The binder covers a patch on RidA, an enamine deaminase from Actinomycetota, where a helical stretch and the loop leading into it lie beside a second loop from nearer the N terminus. Charged side chains of both signs share this surface with tyrosine, proline and alanine. The binder is a nanobody of 122 residues, numbered sequentially along its chain rather than by an antibody convention. All structures and changes in binding described here are computed, and none is measured.

The target sequence is: MGERQIVEVEGLAPPGTSYSHGVVGDGRFLYVAGQVGLGSDRVLIGDDAESQARQAFANVRAVLAGAGCDFSSVVKLTTYLTDRADYPAVAKARADFITAPFPASTAIVVAGLPDPRYLVEIDAVAVVPR

The starting nanobody sequence is: QVQLQESGGGLVQAGGSLRLSCAKSGRSTDPDRMGWFRQAPGKEREFVAAISWSTGRTNYADSVKGRFTILRDKGMNTAYLQMNSLEPEDTAVYYCAAIYFNFFTEEWEYFWGQGTQVTVSS

Co-folded model of the target and the binder:
Amino acid sequence: MGERQIVEVEGLAPPGTSYSHGVVGDGRFLYVAGQVGLGSDRVLIGDDAESQARQAFANVRAVLAGAGCDFSSVVKLTTYLTDRADYPAVAKARADFITAPFPASTAIVVAGLPDPRYLVEIDAVAVVPR
Amino acid sequence: QVQLQESGGGLVQAGGSLRLSCAKSGRSTDPDRMGWFRQAPGKEREFVAAISWSTGRTNYADSVKGRFTILRDKGMNTAYLQMNSLEPEDTAVYYCAAIYFNFFTEEWEYFWGQGTQVTVSS
């Protein structure tokens, strides 16, 4: 059995294209703080959701790498958006980093992020080997 | 099902202006975007402008930037295209689109109007 096990659920509609209904993980928990589209110099990368999302995912990847893992260890992904119209751009960026089998996932449109220039924020929970 | 009714096309001299309207009905959910596309005879349909329905953020093809303005009236379920400084190259059938993103399939879904002719004479 791998570190993650995808839960198959009869009685729910099949999951959409880019997420699993549930993921069981075994290991130590890694909580990735919410990442926004800031580069390593704290400069915001782009004024569009795709650019900011790609940078935010790259930042999540860097935290995962710091713990010796990658997106294949992620059990839960949470995406915060300020405009529902930006979701397709964020989904496009996500596809560069995450492939099947997918983590469990939540996307929420919020009233705002702490800086009004931030269009997207991404956090994650991963499991790493004991 | 989504129904779109375009209006406002016609014949205009180069340098003139037109305003196109597109009224949406038939589906209660708001689109993610409304947009305008155009097709000249013998050419592919091409993007002109789009507007985010929720935020009003706009997007333009390079060939129309500075001359065309897309607007929305959420209360009337209507998008507008203000076309200024028209050139003969702008001659085309203009199509309104209501554009929905399916979050489960991650596919775009386009609904098209019948089109309205814009002819710009030199």

In the starting model, the binder's CDR1 reaches target Arg84, while CDR2 gathers around target Asp83 and Asp86. CDR3 lies across target Tyr87 and Pro88 and extends to Arg94 and the loop from Gly16 to Ser18. Each step makes one replacement in the best design so far, initially the starting nanobody.

Following p.Phe103Ser in CDR3, the target is predicted to be bound worse than by the starting design. The binder's Phe103 packs against target Tyr87, whereas the serine variant yields no reliable model of the complex. A small hydroxyl side chain cannot supply the broad nonpolar face of a ring, which plausibly explains the loss, although the new contacts are unknown. Phenylalanine stays.

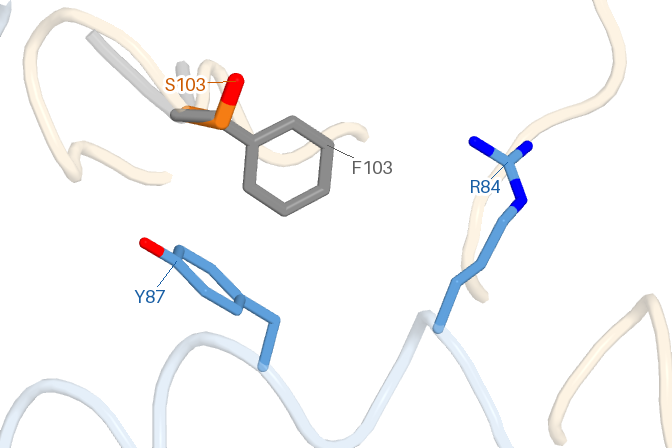
The site of p.Phe103Ser with target Arg84 and Tyr87, showing the old side chain in gray, the new one in orange and the target's residues in blue. In every panel, a dashed line is a polar contact in that particular model; some don't hold up in repeat predictions, and the text doesn't count them.

Set against the same design, p.Glu106Gln in CDR3 comes out worse in predicted binding. The binder's Glu106 forms a hydrogen bond to target Ser18 and a salt bridge with target Arg94; with glutamine, the binder cannot be placed with confidence. The amide is similar in size and can still form hydrogen bonds, so the missing negative charge is the likeliest cause. Glutamate is kept.

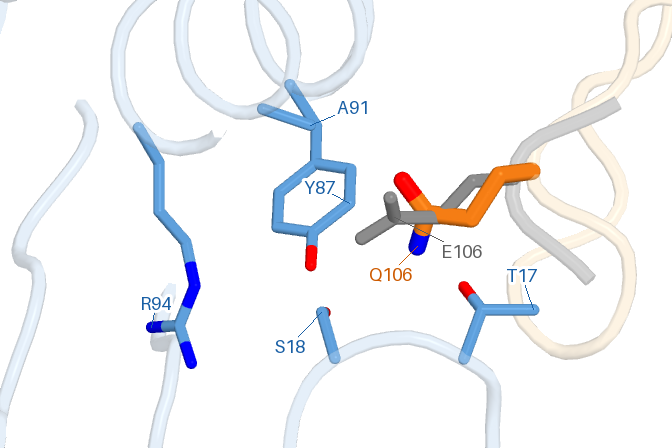
The site of p.Glu106Gln with target Thr17, Ser18, Tyr87, Ala91 and Arg94.

Under p.Pro31Gly in CDR1, the predicted affinity hardly moves. The proline has no consistent contact with the target, while the glycine makes a backbone hydrogen bond to target Arg84. Glycine also loosens a loop, and that cost may offset the new bond. The replacement is not carried forward.

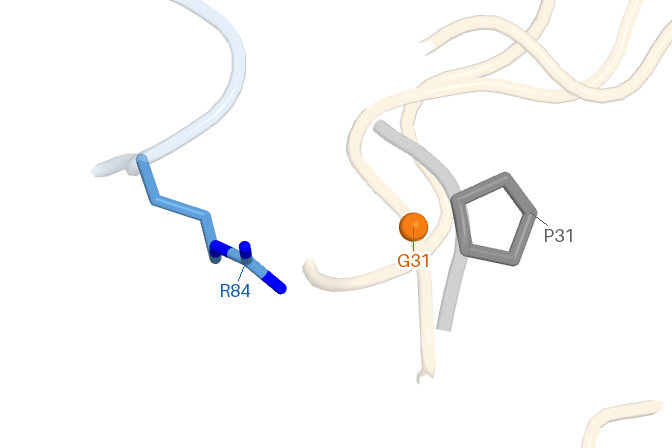
The site of p.Pro31Gly with target Arg84.

Following p.Ser54Asp in CDR2, the target is expected to be bound far better than by the best design so far. The serine hydrogen-bonds to target Asp83, whereas the aspartate packs against neighbouring Arg84 and forms a salt bridge with it. CDR1 also engages more closely: binder Asp30 and Pro31 gain backbone hydrogen bonds to Arg84, and binder Asp32 packs on target Ala85. The gain probably reflects both the new charge pair and this better seating around the arginine. Asp54 is carried forward.

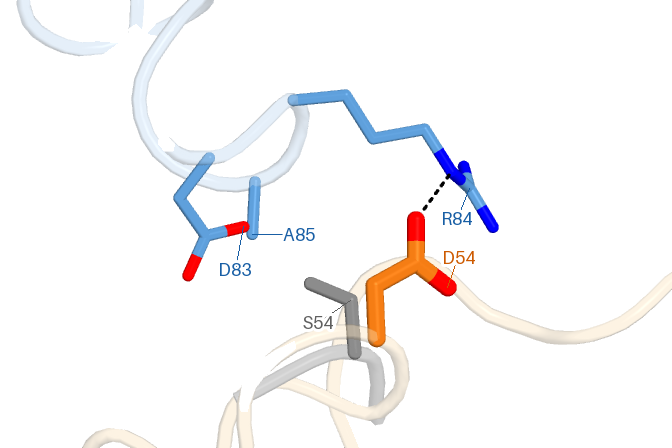
The site of p.Ser54Asp with target Asp83, Arg84 and Ala85.

Compared with this new best design, p.Gly56Glu in CDR2 is about equivalent in predicted binding. Neither glycine nor glutamate keeps up any contact with the target. An added carboxylate appears to offer little when it has no partner within reach, and Gly56 remains.

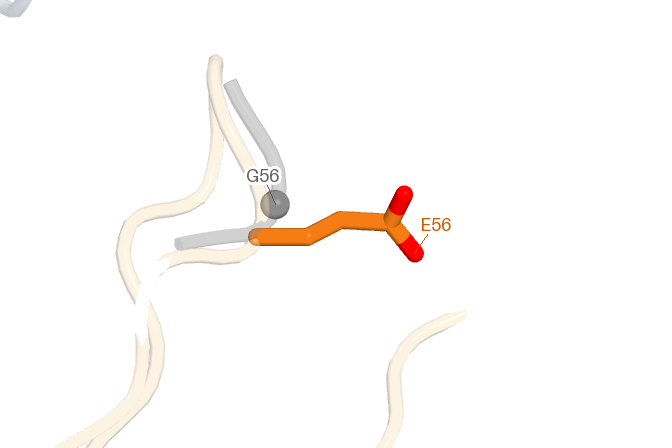
The site of p.Gly56Glu, with no target residue near enough to be drawn.

Under p.Trp108Glu in CDR3, the predicted affinity moves upward. Both side chains pack on target Pro88, so this contact does not seem to need a large ring. Elsewhere, binder Phe104 regains the packing on target Gly16 seen in the starting model, while binder Asp30 loses its backbone hydrogen bond to Arg84. The smaller, polar residue may let CDR3 settle differently, but these contacts do not clearly explain the improvement. Glu108 joins Asp54 in the best design so far.

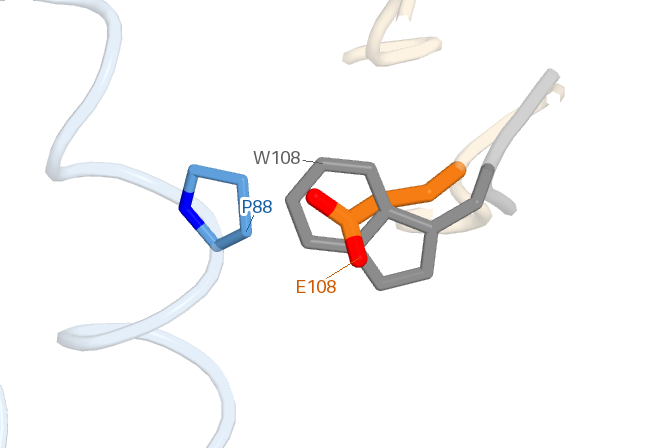
The site of p.Trp108Glu with target Pro88.

Following p.Thr105Asp in CDR3, the target is predicted to be bound about as well as before. Threonine and aspartate make the same backbone hydrogen bond to target Thr17. A main-chain interaction can survive a change of side chain, and the added charge finds no new partner. Threonine is retained.

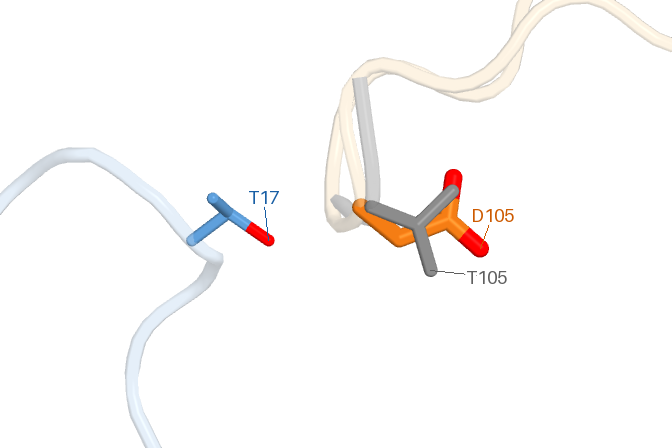
The site of p.Thr105Asp with target Thr17.

Relative to the best design so far, p.Arg57Leu in CDR2 is far worse in computed binding. The binder's Arg57 forms salt bridges with target Asp83 and Asp86, whereas leucine only grazes Asp83. A shorter, nonpolar side chain leaves these carboxylates without their positive partner, which probably accounts for the size of the loss. Arginine stays.

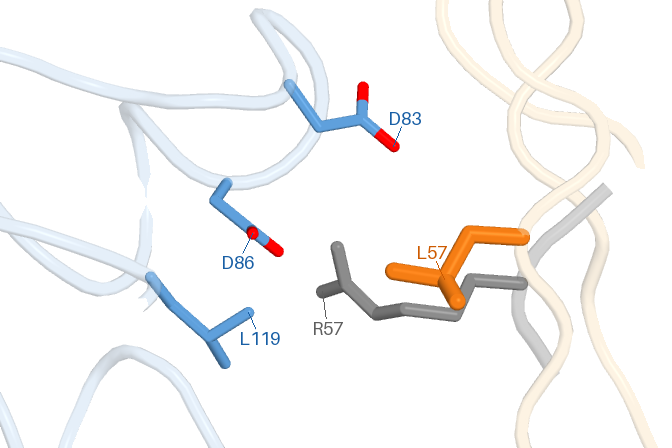
The site of p.Arg57Leu with target Asp83, Asp86 and Leu119.

Under p.Thr105Asn, the predicted affinity is essentially unchanged. The threonine's backbone hydrogen bond to target Thr17 gives way to only a faint contact from asparagine. Since weakening this interaction has no evident cost, it seems to contribute little by itself. The replacement is set aside.

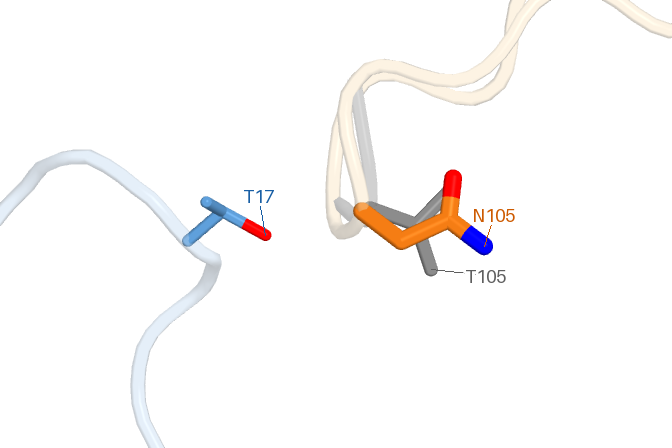
The site of p.Thr105Asn with target Thr17.

Following p.Arg57Asp, the target is expected to be bound far worse than by the best design so far. The salt bridges to target Asp83 and Asp86 disappear, and the new carboxylate sits close to the like charge of Asp83. Repulsion may add to the damage, but uncharged leucine also causes a large loss, so the shared explanation is probably the removal of arginine's charge and reach. Arg57 is again kept.

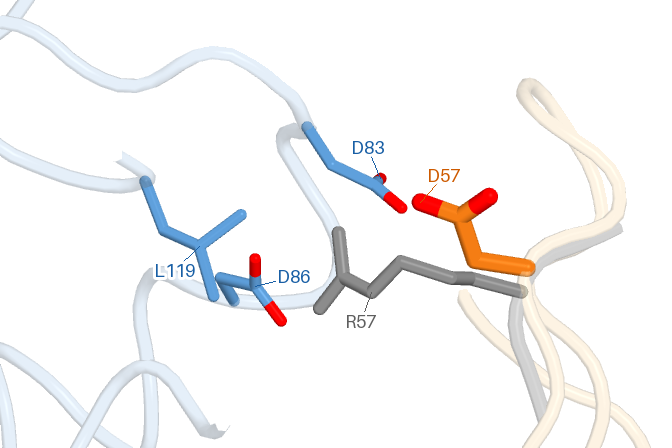
The site of p.Arg57Asp with target Asp83, Asp86 and Leu119.

When p.Glu106Asp is compared with the best design so far, predicted binding is about equal. Here the glutamate packs on target Thr17, hydrogen-bonds to Ser18 and pairs with Arg94, while the shorter aspartate keeps only the bond to Ser18. The direct salt bridge therefore appears dispensable. Taken with the glutamine result, this suggests that the negative charge matters more than the exact reach, although the two variants are made in different backgrounds. Glu106 remains.

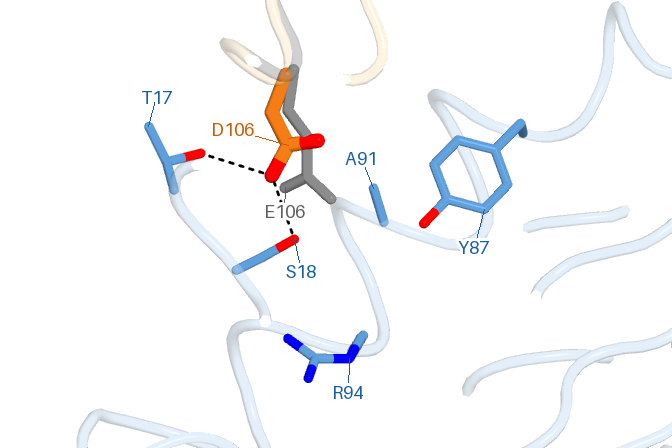
The site of p.Glu106Asp with target Thr17, Ser18, Tyr87, Ala91 and Arg94.

Under p.Phe101Tyr in CDR3, the computed affinity stays where it is. Both rings pack on target Tyr87 and Pro88, and the added hydroxyl makes no new interaction. The shared aromatic surface is presumably what this site uses. Phenylalanine is retained.

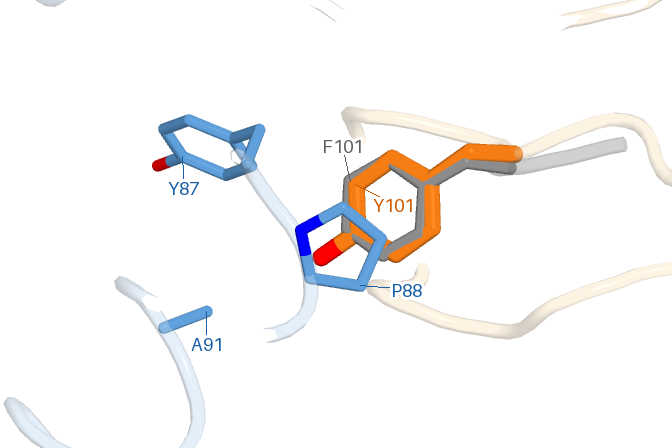
The site of p.Phe101Tyr with target Tyr87, Pro88 and Ala91.

Following p.Thr105Ala, the target is predicted to be bound about as well as by the best design so far. Alanine preserves the backbone hydrogen bond to target Thr17 despite having only a methyl side chain. With acidic, amide and small nonpolar residues all tolerated, side-chain identity seems to count for little here. Thr105 is left in place.

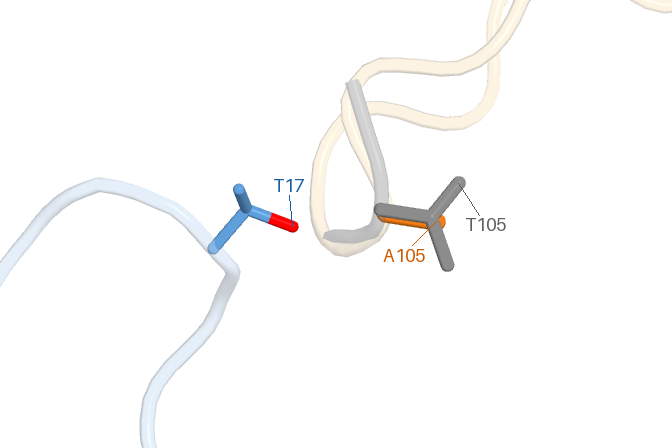
The site of p.Thr105Ala with target Thr17.

Against the best design so far, p.Asp32Ile in CDR1 comes out better in predicted binding. The aspartate forms a salt bridge with target Arg84 and packs on Ala85; isoleucine gives up the salt bridge but packs on Arg84, Ala85 and Pro88. Its branched hydrocarbon suits the alanine, the proline ring and the aliphatic stem of the arginine. Binder Asp54 already supplies a countercharge for Arg84, which may make the exchange affordable. Ile32 is carried forward.

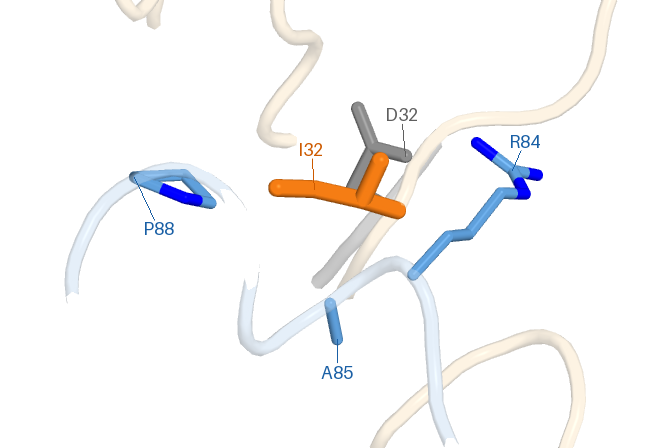
The site of p.Asp32Ile with target Arg84, Ala85 and Pro88.

Under p.Ser52Gly in CDR2, the predicted affinity moves downward. The serine hydrogen-bonds to target Asp83, whereas glycine merely brushes target Ala85. Loss of the hydroxyl is the likely cause, perhaps compounded by a more flexible loop. Serine is kept.

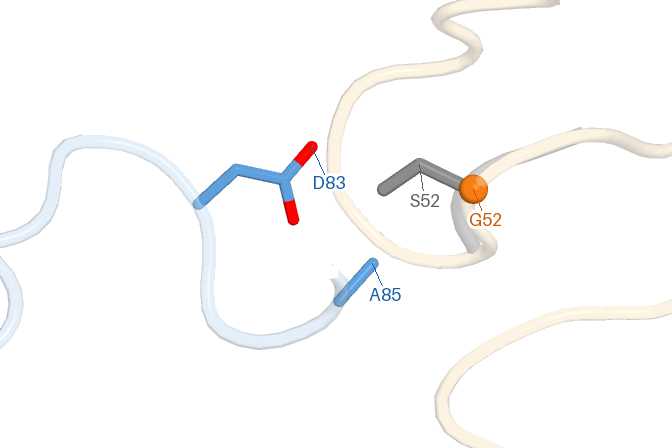
The site of p.Ser52Gly with target Asp83 and Ala85.

The best design overall combines p.Asp32Ile, p.Ser54Asp and p.Trp108Glu. It is predicted to bind far better than the starting nanobody, and its interface is modelled with confidence.

Its sequence is: QVQLQESGGGLVQAGGSLRLSCAKSGRSTDPIRMGWFRQAPGKEREFVAAISWDTGRTNYADSVKGRFTILRDKGMNTAYLQMNSLEPEDTAVYYCAAIYFNFFTEEEEYFWGQGTQVTVSS

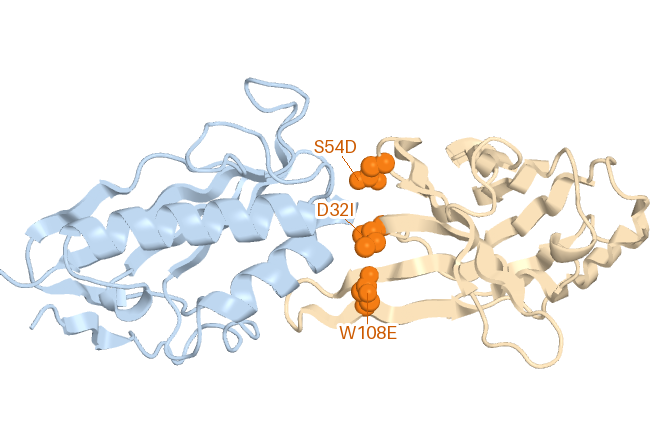
The whole final complex, with the target in pale blue, the binder in pale orange and the side chains that differ from the start as orange spheres.

On this surface, the predictions favor a binder that matches each of the adjacent charges on the target separately. Target Asp83 and Asp86 call for arginine at binder position 57, supported by the hydroxyls of Ser52 and Thr55 on Asp83, though Thr55 is untested. Target Arg84 is well served by aspartate at position 54 and, with that in place, by nonpolar packing from isoleucine at position 32, which also covers Ala85 and Pro88. Along target Tyr87 and Pro88, the models favor phenylalanine at position 103, accept either phenylalanine or tyrosine at 101, and prefer glutamate to tryptophan at 108. Position 106 suits an acidic residue near target Ser18 and Arg94, while positions 31, 56 and 105 tolerate the replacements tried without benefiting from them. The predictions argue against a nonpolar or acidic residue at position 57, removal of the hydroxyl at 52, a small polar residue in place of the ring at 103, and neutralizing the charge at 106.